Redesigning a minibinder against a pyridoxamine 5'-phosphate oxidase domain protein

The target was a pyridoxamine 5'-phosphate oxidase N-terminal domain-containing protein from Actinomycetes.

Target sequence: MPDRTDIERVVAATRYLVIASVGDDGRPWATPVFFAPVGEDRLCWVSSPDSRHSRNIAARPEVALTVFDSTVAVGHAEAAYFDARAHPAPEAAIPDALHALNRRLPPDRQLDPDDLAPTGSLVLYLADIAHRYLLVRGGDAQQGNELDLSLEV

Starting minibinder: SLYDQYTPEERMKLLQKRYEELQRELEEAGGDEAKRARLKRKIAKVVLNSLAVKAKAAGNDALAERYKNMAFNVP

Co-folded model of the target and the binder:
């Protein structure tokens, strides 16, 4: 039975997510970013606020996020999908989010509060998850279902 | 954006304050070589980010980007 622990497993197995963002012109943009989960209902990353996805988020905070493992064999895809709203992290959330990112980074690439605005050039972003979905592959051995689907969990 | 909330002058004041804090910590670190190395890296980043803010305020975007890249890549 697919559930949220399946989402957690996909998230734990990967280091990058793809942000789907939309600018004021209605044009979609896809950006891979290094990320970490923060608790059960948030995801975080750092980016320059001048990047296209960051400018898009400032104009329209609604994003779609995808996490997948591109190293698995064809037919064995694992992926998670999220509807979320992204925003710069409030000051109170920064310590926990930096810690979450740093747990996934090697010692020589650790992030420091000084890397963040206003002293640095990066902004820490949070995505508040509204809905999450798990890929359910077609051709399950017992079900024989024909098509892949995205199941809300 | 948080980035847009600060004037160059406000950023420079925060950077100067941070520089002074790190210098005090370095003086207090004694012979702890690992701590001293970490503090020296942080100080280098603060100095380079200060130069980036000054270059940007002077209208030299190319120089500002070079300083930002140097700060990101401090070993």

Every structure and outcome here came from computational prediction, and nothing was measured in an assay.

The first round, R11K, ranked about level with the starting design. Arg11, in the binder's first helix, had hydrogen-bonded to the backbone of target Pro118 and Gly120 and rested against the proline. Lysine only grazed Pro118, but binder Asn49 gained a hydrogen bond to the target's Thr119 backbone, which may have offset the loss. The starting design remained the template.

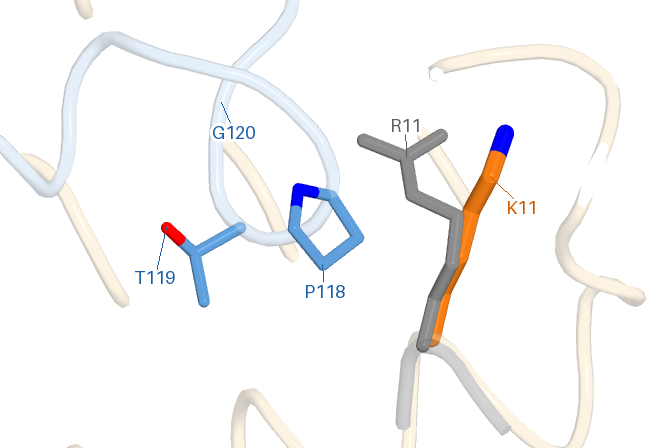
R11K beside target Pro118, Thr119 and Gly120, with the old side chain gray, the new one orange and target residues blue. Dashes in these pictures mark polar contacts in a single prediction; only those that persist from model to model count as bonds in the text.

In round two, S1N+R18Q+N49D was predicted to diminish binding and was dropped. The model could not place this variant reliably. Glutamine could not have kept the salt bridge from Arg18, in the first helix, to target Asp114, and Asp49, in the second helix, would have brought a negative charge near that same aspartate. Either could have hurt, and a part for the N-terminal edit was not excluded.

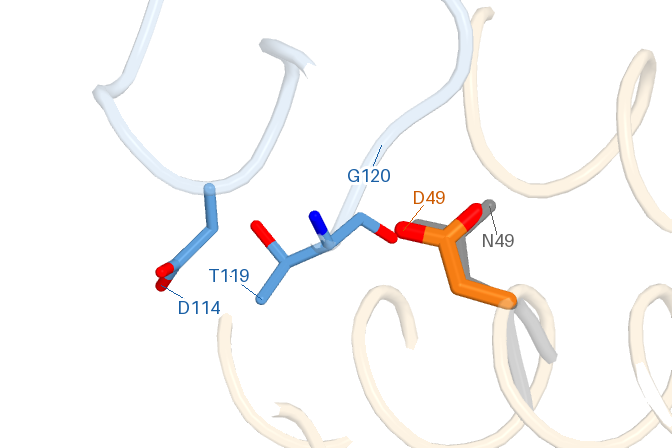
N49D, laid onto the template's pose, with target Asp114, Thr119 and Gly120.

Round three tried K68W, which came out ahead in the prediction and became the template. In the binder's third helix, both lysine and tryptophan lay against target Ser121, but the indole probably offered a broader, more rigid surface. Binder Asn49 also settled against target Thr119 and hydrogen-bonded to the backbone there and at Asp114.

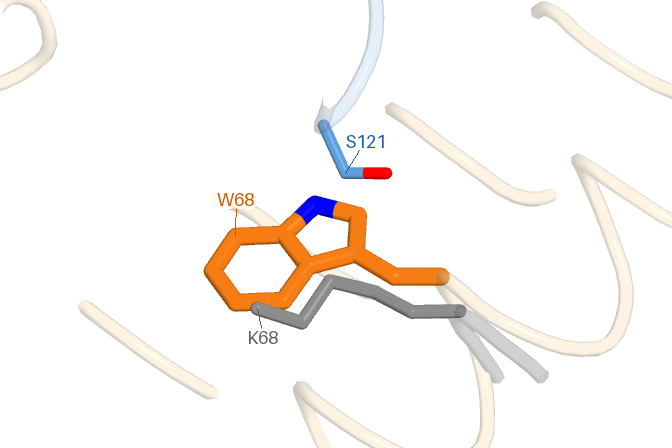
K68W next to target Ser121.

L15V, in round four, ranked worse and was discarded. Leu15 had reached from the binder's first helix to target Thr119, and with valine no dependable complex was predicted. Valine is shorter and less comfortable in a helix, so lost reach or a weakened helix could have been responsible.

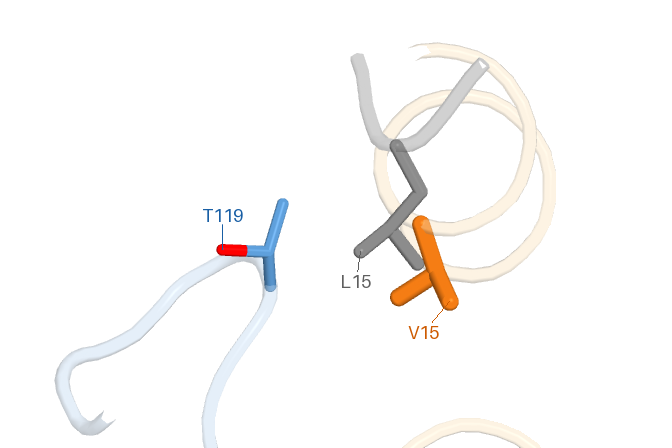
L15V next to target Thr119.

Round five combined L2F+Y19H+N49Y, which was predicted to boost binding and was carried forward. In the binder's N-terminal loop, Leu2 had touched target Ala117 and Val123, and phenylalanine extended that nonpolar patch to target Pro49 and Pro88. Binder Tyr49 gave up the asparagine's backbone hydrogen bonds for one to target Asp115, while lying across Asp115, Thr119 and Gly120. Position 19, in the first helix, stayed clear of the target. The larger aromatic surfaces were a plausible explanation, though no edit could be credited individually.

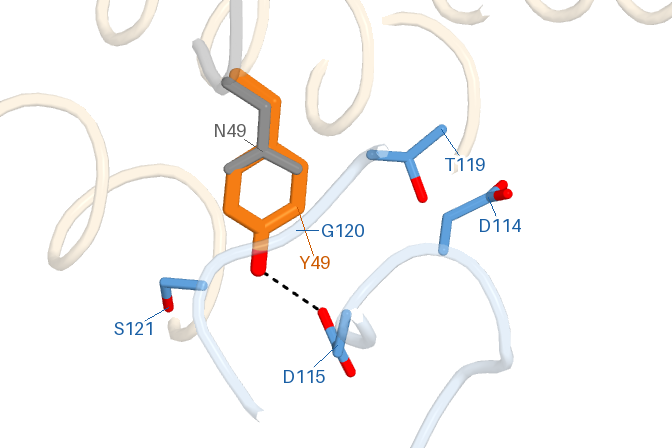
N49Y with target Asp114, Asp115, Thr119, Gly120 and Ser121.

In round six, Y6W ranked better and gave the next template. Tyr6, also in the binder's N-terminal loop, had rested on target Pro118, and tryptophan covered Ala117 as well. Binder Tyr3 regained a contact with Ala117 too. Prolines stack well against aromatic rings, and the wider cover apparently outweighed the packing lost from binder Lys45 and Phe72.

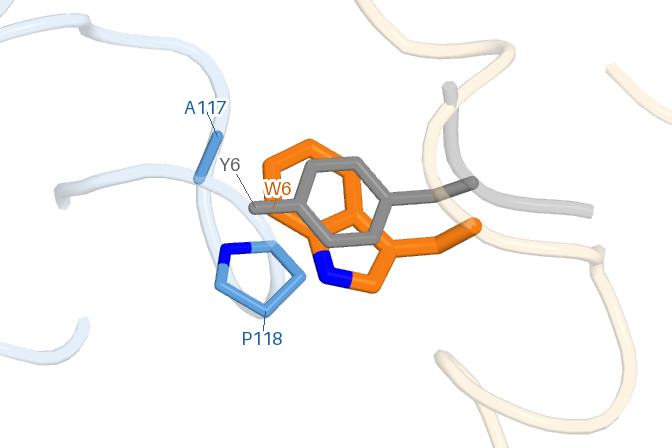
Y6W with target Ala117 and Pro118.

Round seven, F2L+Y49D+W68K, fell far behind in the prediction and was rejected. With no credible docked structure, only the old contacts offered clues. The binder had lost aromatic rings from the target's proline-rich patch, its Asp115 to Gly120 surface and its Ser121 all at once, and an aspartate at binder position 49 would probably have repelled target Asp115.

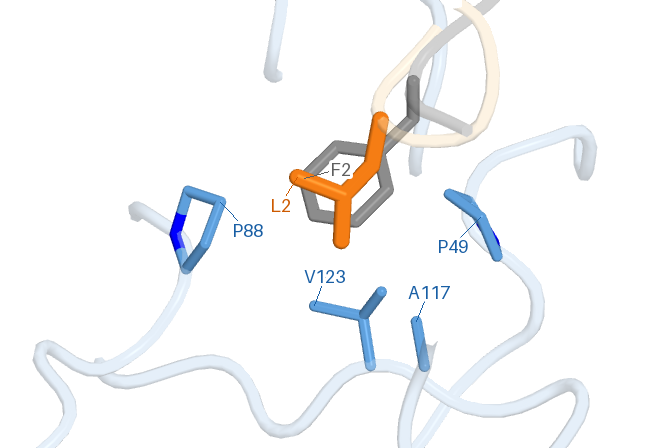
F2L with target Pro49, Pro88, Ala117 and Val123.

L48Y, in round eight, left the ranking essentially unchanged and was not kept. Neither side chain at this second-helix position made lasting contact with the target. Binder Lys45 regained its packing against target Asp112 and Asp115, without evident benefit.

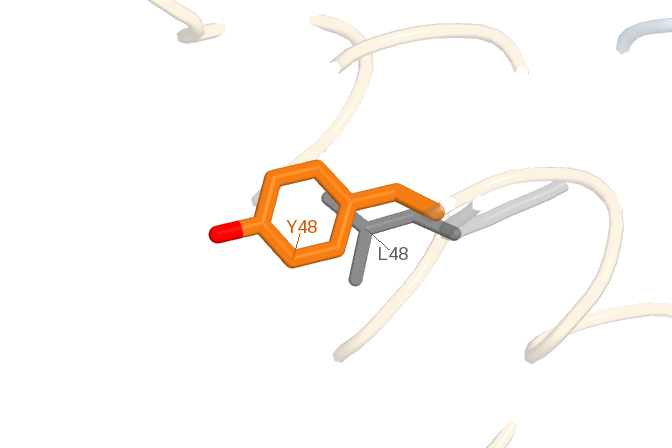
L48Y, with no target residue near enough to draw.

Round nine brought K42P+Y49W, which ranked worse, so the template stood. Proline removed the salt bridge from binder Lys42 to target Asp112 and may have distorted the second helix. Trp49 kept the tyrosine's packing and added target Asp114, but lost the hydrogen bond to Asp115. The proline was the likelier culprit on chemical grounds, although the edits were not tested separately.

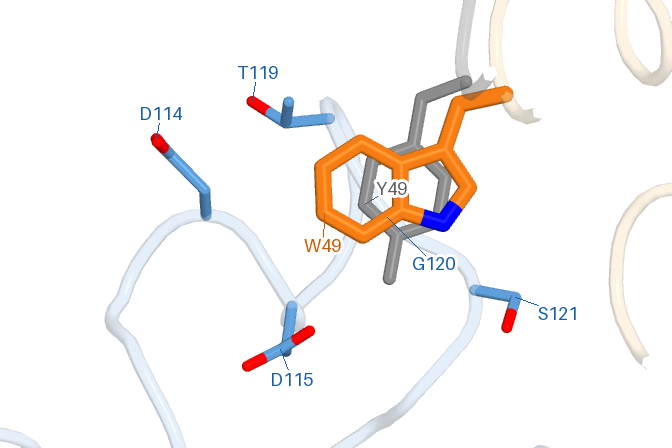
Y49W with target Asp114, Asp115, Thr119, Gly120 and Ser121.

In round ten, W6M+R11K+K45H was predicted to diminish binding sharply and was set aside. No trustworthy pose emerged. In the template, binder Trp6 and Arg11 both held target Pro118, while Lys45 paired with Asp115 from the second helix, a role that a mostly neutral histidine would fill poorly. R11K alone had been tolerated in the starting design, but perhaps not when these other supports were weakened too.

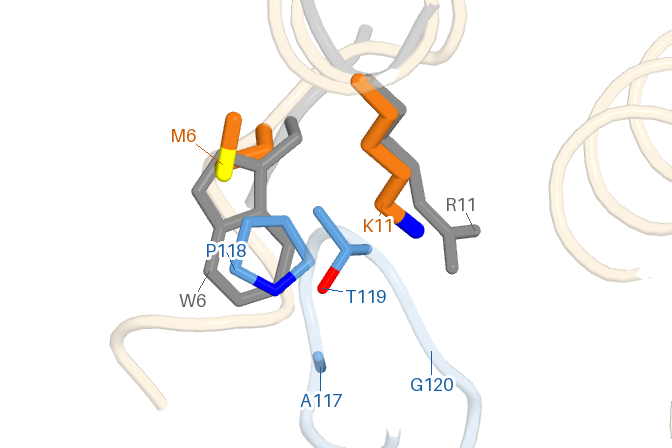
R11K and W6M, laid onto the template's pose, with target Ala117, Pro118, Thr119 and Gly120.

Round eleven, Y3M+V47D, came out ahead in the prediction and became the template. Met3, in the binder's N-terminal loop, kept the tyrosine's contacts with target Pro49 and Ala117 but lost its packing and backbone hydrogen bond at Ser121. Position 47, in the second helix, had no regular target partner before or after. Elsewhere, binder Ser1 gained a hydrogen bond to target Asp50, and Lys45 packed against target Asp112 and Asp115. The flexible methionine may have let the loop seat better, but the contacts did not show which edit mattered.

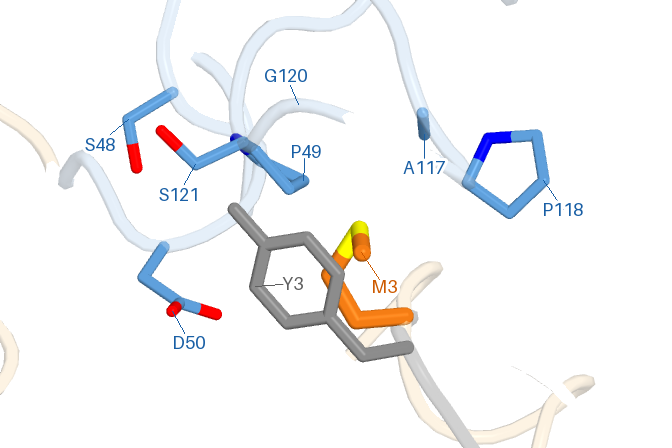
Y3M with target Ser48, Pro49, Asp50, Ala117, Pro118, Gly120 and Ser121.

F2L+V46L+V74A, in round twelve, ranked worse and was not adopted. Binder Leu2 still touched target Pro88 and Val123 but no longer reached Pro49 or Ala117. Leu46, in the second helix, met target Asp114 as valine had, although its neighbor Lys45 lost packing, and position 74 in the C-terminal tail stayed off the interface. The shrunken patch around binder position 2 was the most obvious suspect.

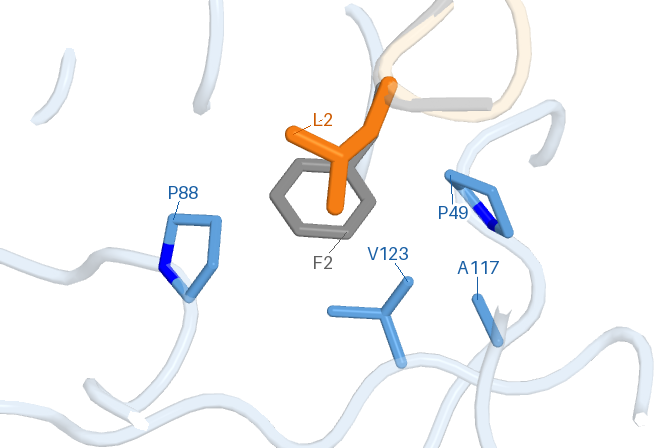
F2L with target Pro49, Pro88, Ala117 and Val123.

Round thirteen tested S1G+L14V+K45E, which ranked far worse and was dropped. Glycine lost the binder's hydrogen bond to target Asp50, Val14 in the first helix touched target Thr119 instead of Pro118, and Glu45 abandoned target Asp112 and Asp115. The whole binder shifted. Its Arg18 and Lys42 found new aspartate partners, but Phe2 and Arg11 lost part of their hold, and binder Arg41 came near the like-charged target Arg109. Reversing a charge opposite an acidic surface plausibly drove the move.

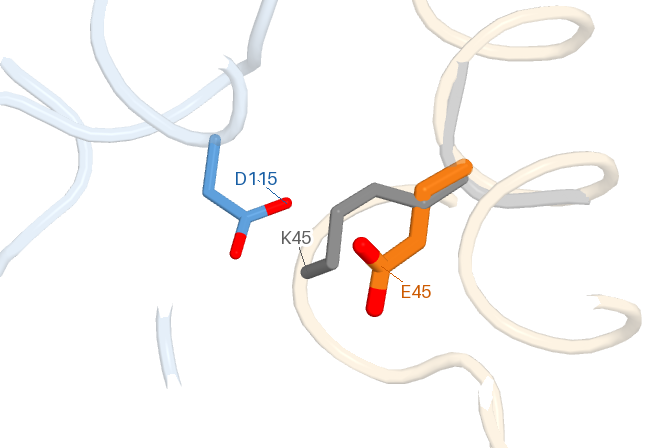
K45E and target Asp115, with the old binder laid onto the new pose.

In round fourteen, M3N+F72Q came out behind in the prediction, and the template was retained. Binder Asn3 only brushed target Pro49 and Ala117. Phe72, in the third helix, had nestled against target Leu111, Asp115 and Leu122, whereas glutamine offered just a hydrogen bond to Ser121. Both edits traded nonpolar packing for a polar amide, apparently a poor exchange here.

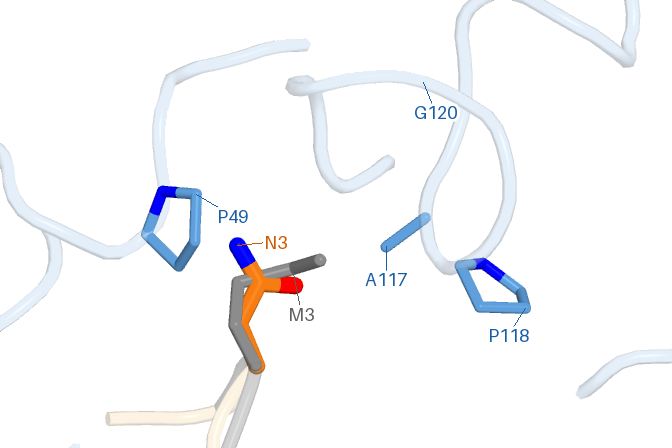
M3N with target Pro49, Ala117, Pro118 and Gly120.

Round fifteen, R18Q+V46E+Y49M, was predicted to diminish binding greatly and was rejected. The variant had no convincing placement on the target. Binder Arg18 and Val46 had both contacted target Asp114, so the edits removed its positive partner and put an acid beside it, which probably did much of the harm. Methionine also lacked the hydroxyl that binder Tyr49 had offered target Asp115.

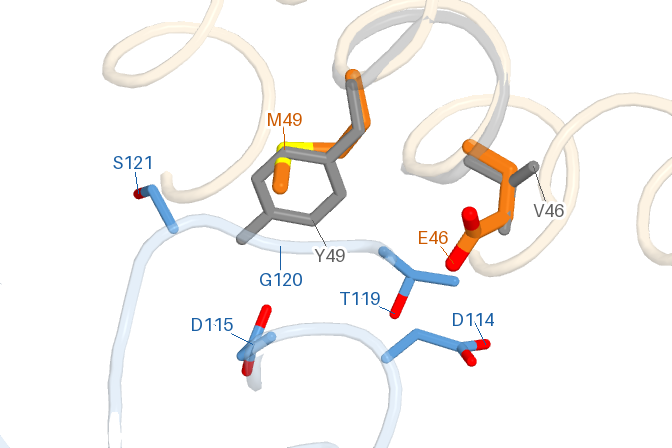
Y49M and V46E, laid onto the template's pose, with target Asp114, Asp115, Thr119, Gly120 and Ser121.

Y49K, in round sixteen, came out about even in the prediction and was not taken up. Binder Lys49 replaced the ring's contacts with a salt bridge to target Asp115 and a hydrogen bond to the Asp114 backbone, while binder Lys45 lost its own bridge to Asp115. One lysine seemed merely to have taken over from the other.

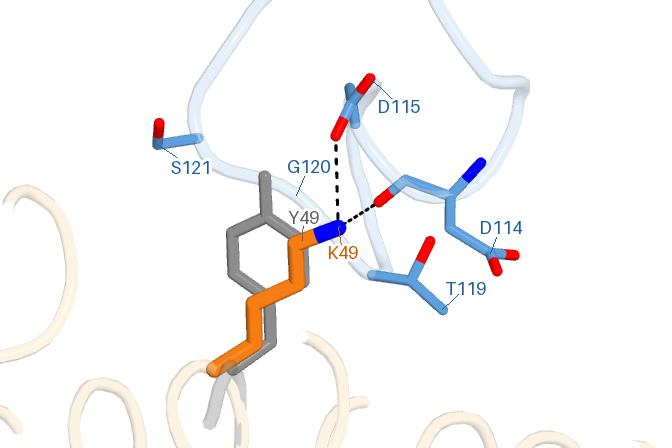
Y49K with target Asp114, Asp115, Thr119, Gly120 and Ser121.

Round seventeen, K17E+A62E, made no real difference to the ranking, and the template stayed. These positions, in the binder's first and third helices, did not engage the target before or after. Added negative charge therefore seemed tolerable away from the interface.

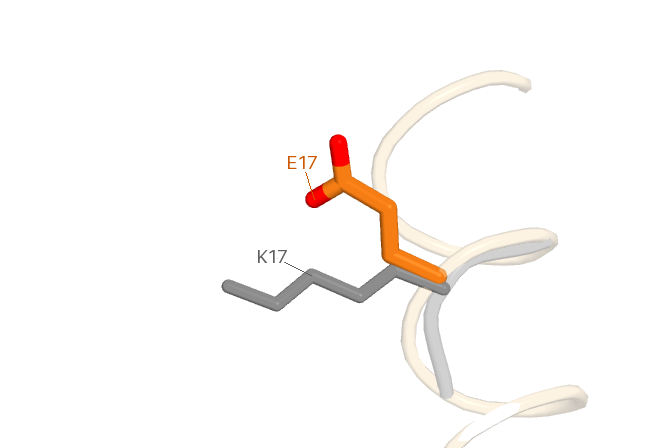
K17E, with no target residue near enough to draw.

In round eighteen, V46S ranked worse and was discarded. Serine lost the valine's contact with target Asp114, and the binder's neighboring Lys45 and Tyr49 also lost packing, the latter against target Thr119. The valine's nonpolar bulk probably helped seat this stretch of the second helix.

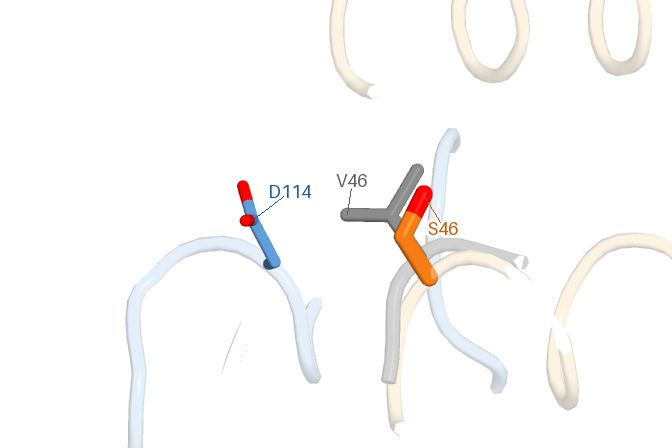
V46S next to target Asp114.

Round nineteen tried Y49L, which ranked about the same and was not kept. Binder Leu49 lay against target Asp114 and Gly120, giving up the tyrosine's contacts with Asp115 and Thr119, while binder Val46 lost touch with Asp114. Together with the lysine result, this suggested that neither the ring nor its hydroxyl was essential.

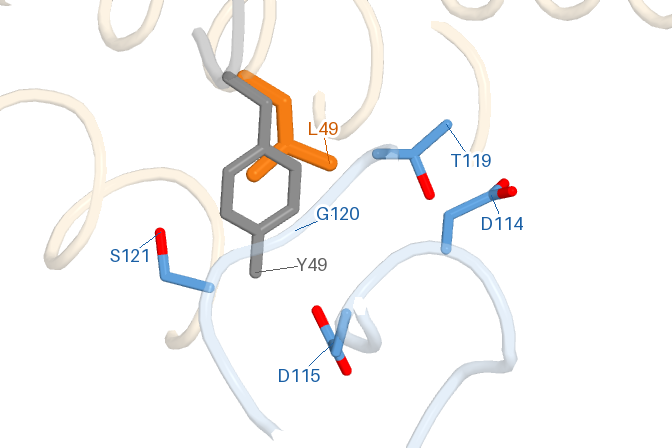
Y49L with target Asp114, Asp115, Thr119, Gly120 and Ser121.

The best design overall was thus the template from round eleven, carrying L2F+Y3M+Y6W+Y19H+V47D+N49Y+K68W. It ranked far better than the start, and its interface was predicted with confidence.

Final sequence: SFMDQWTPEERMKLLQKRHEELQRELEEAGGDEAKRARLKRKIAKVDLYSLAVKAKAAGNDALAERYWNMAFNVP

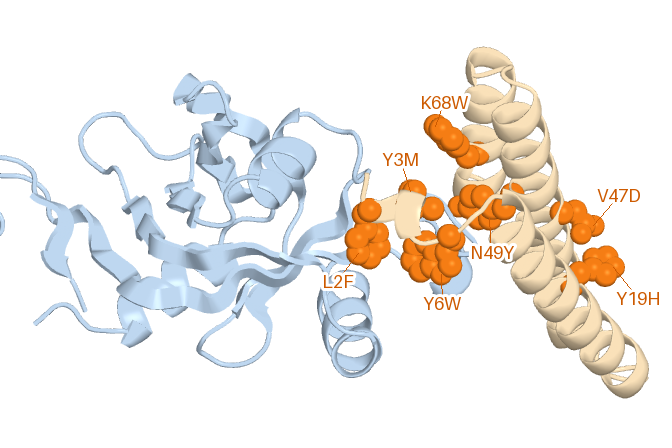
The whole final complex, with the target pale blue, the binder pale orange and side chains that differ from the start as orange spheres.

The predictions favored a binder that covered the target's nonpolar patches with large side chains. That meant Phe2 and Met3 around target Pro49 and Ala117, with Phe2 also reaching Pro88 and Val123, then Trp6 over Ala117 and Pro118, Trp68 on Ser121, and Phe72 against Leu111 and Leu122. The two tryptophans had the clearest support, each having improved the ranking on its own. Binder Leu14 and Leu15 covered target Pro118 and Thr119, while Arg11 and Ser1 added hydrogen bonds, although lysine had served at position 11 in the starting design.

Opposite the target's acidic stretch, the predictions favored positive charge, with binder Lys42, Arg18 and Lys45 paired to Asp112, Asp114 and Asp115 respectively, and a nonpolar Val46 alongside. Binder position 49 accepted tyrosine, lysine or leucine about equally. The edits to avoid on their own showing were L15V and V46S. On the evidence of combined edits, the predictions also argued against acids at binder positions 45, 46 and 49, proline in the second helix, loss of the salt bridges, and smaller or polar replacements on the nonpolar patches.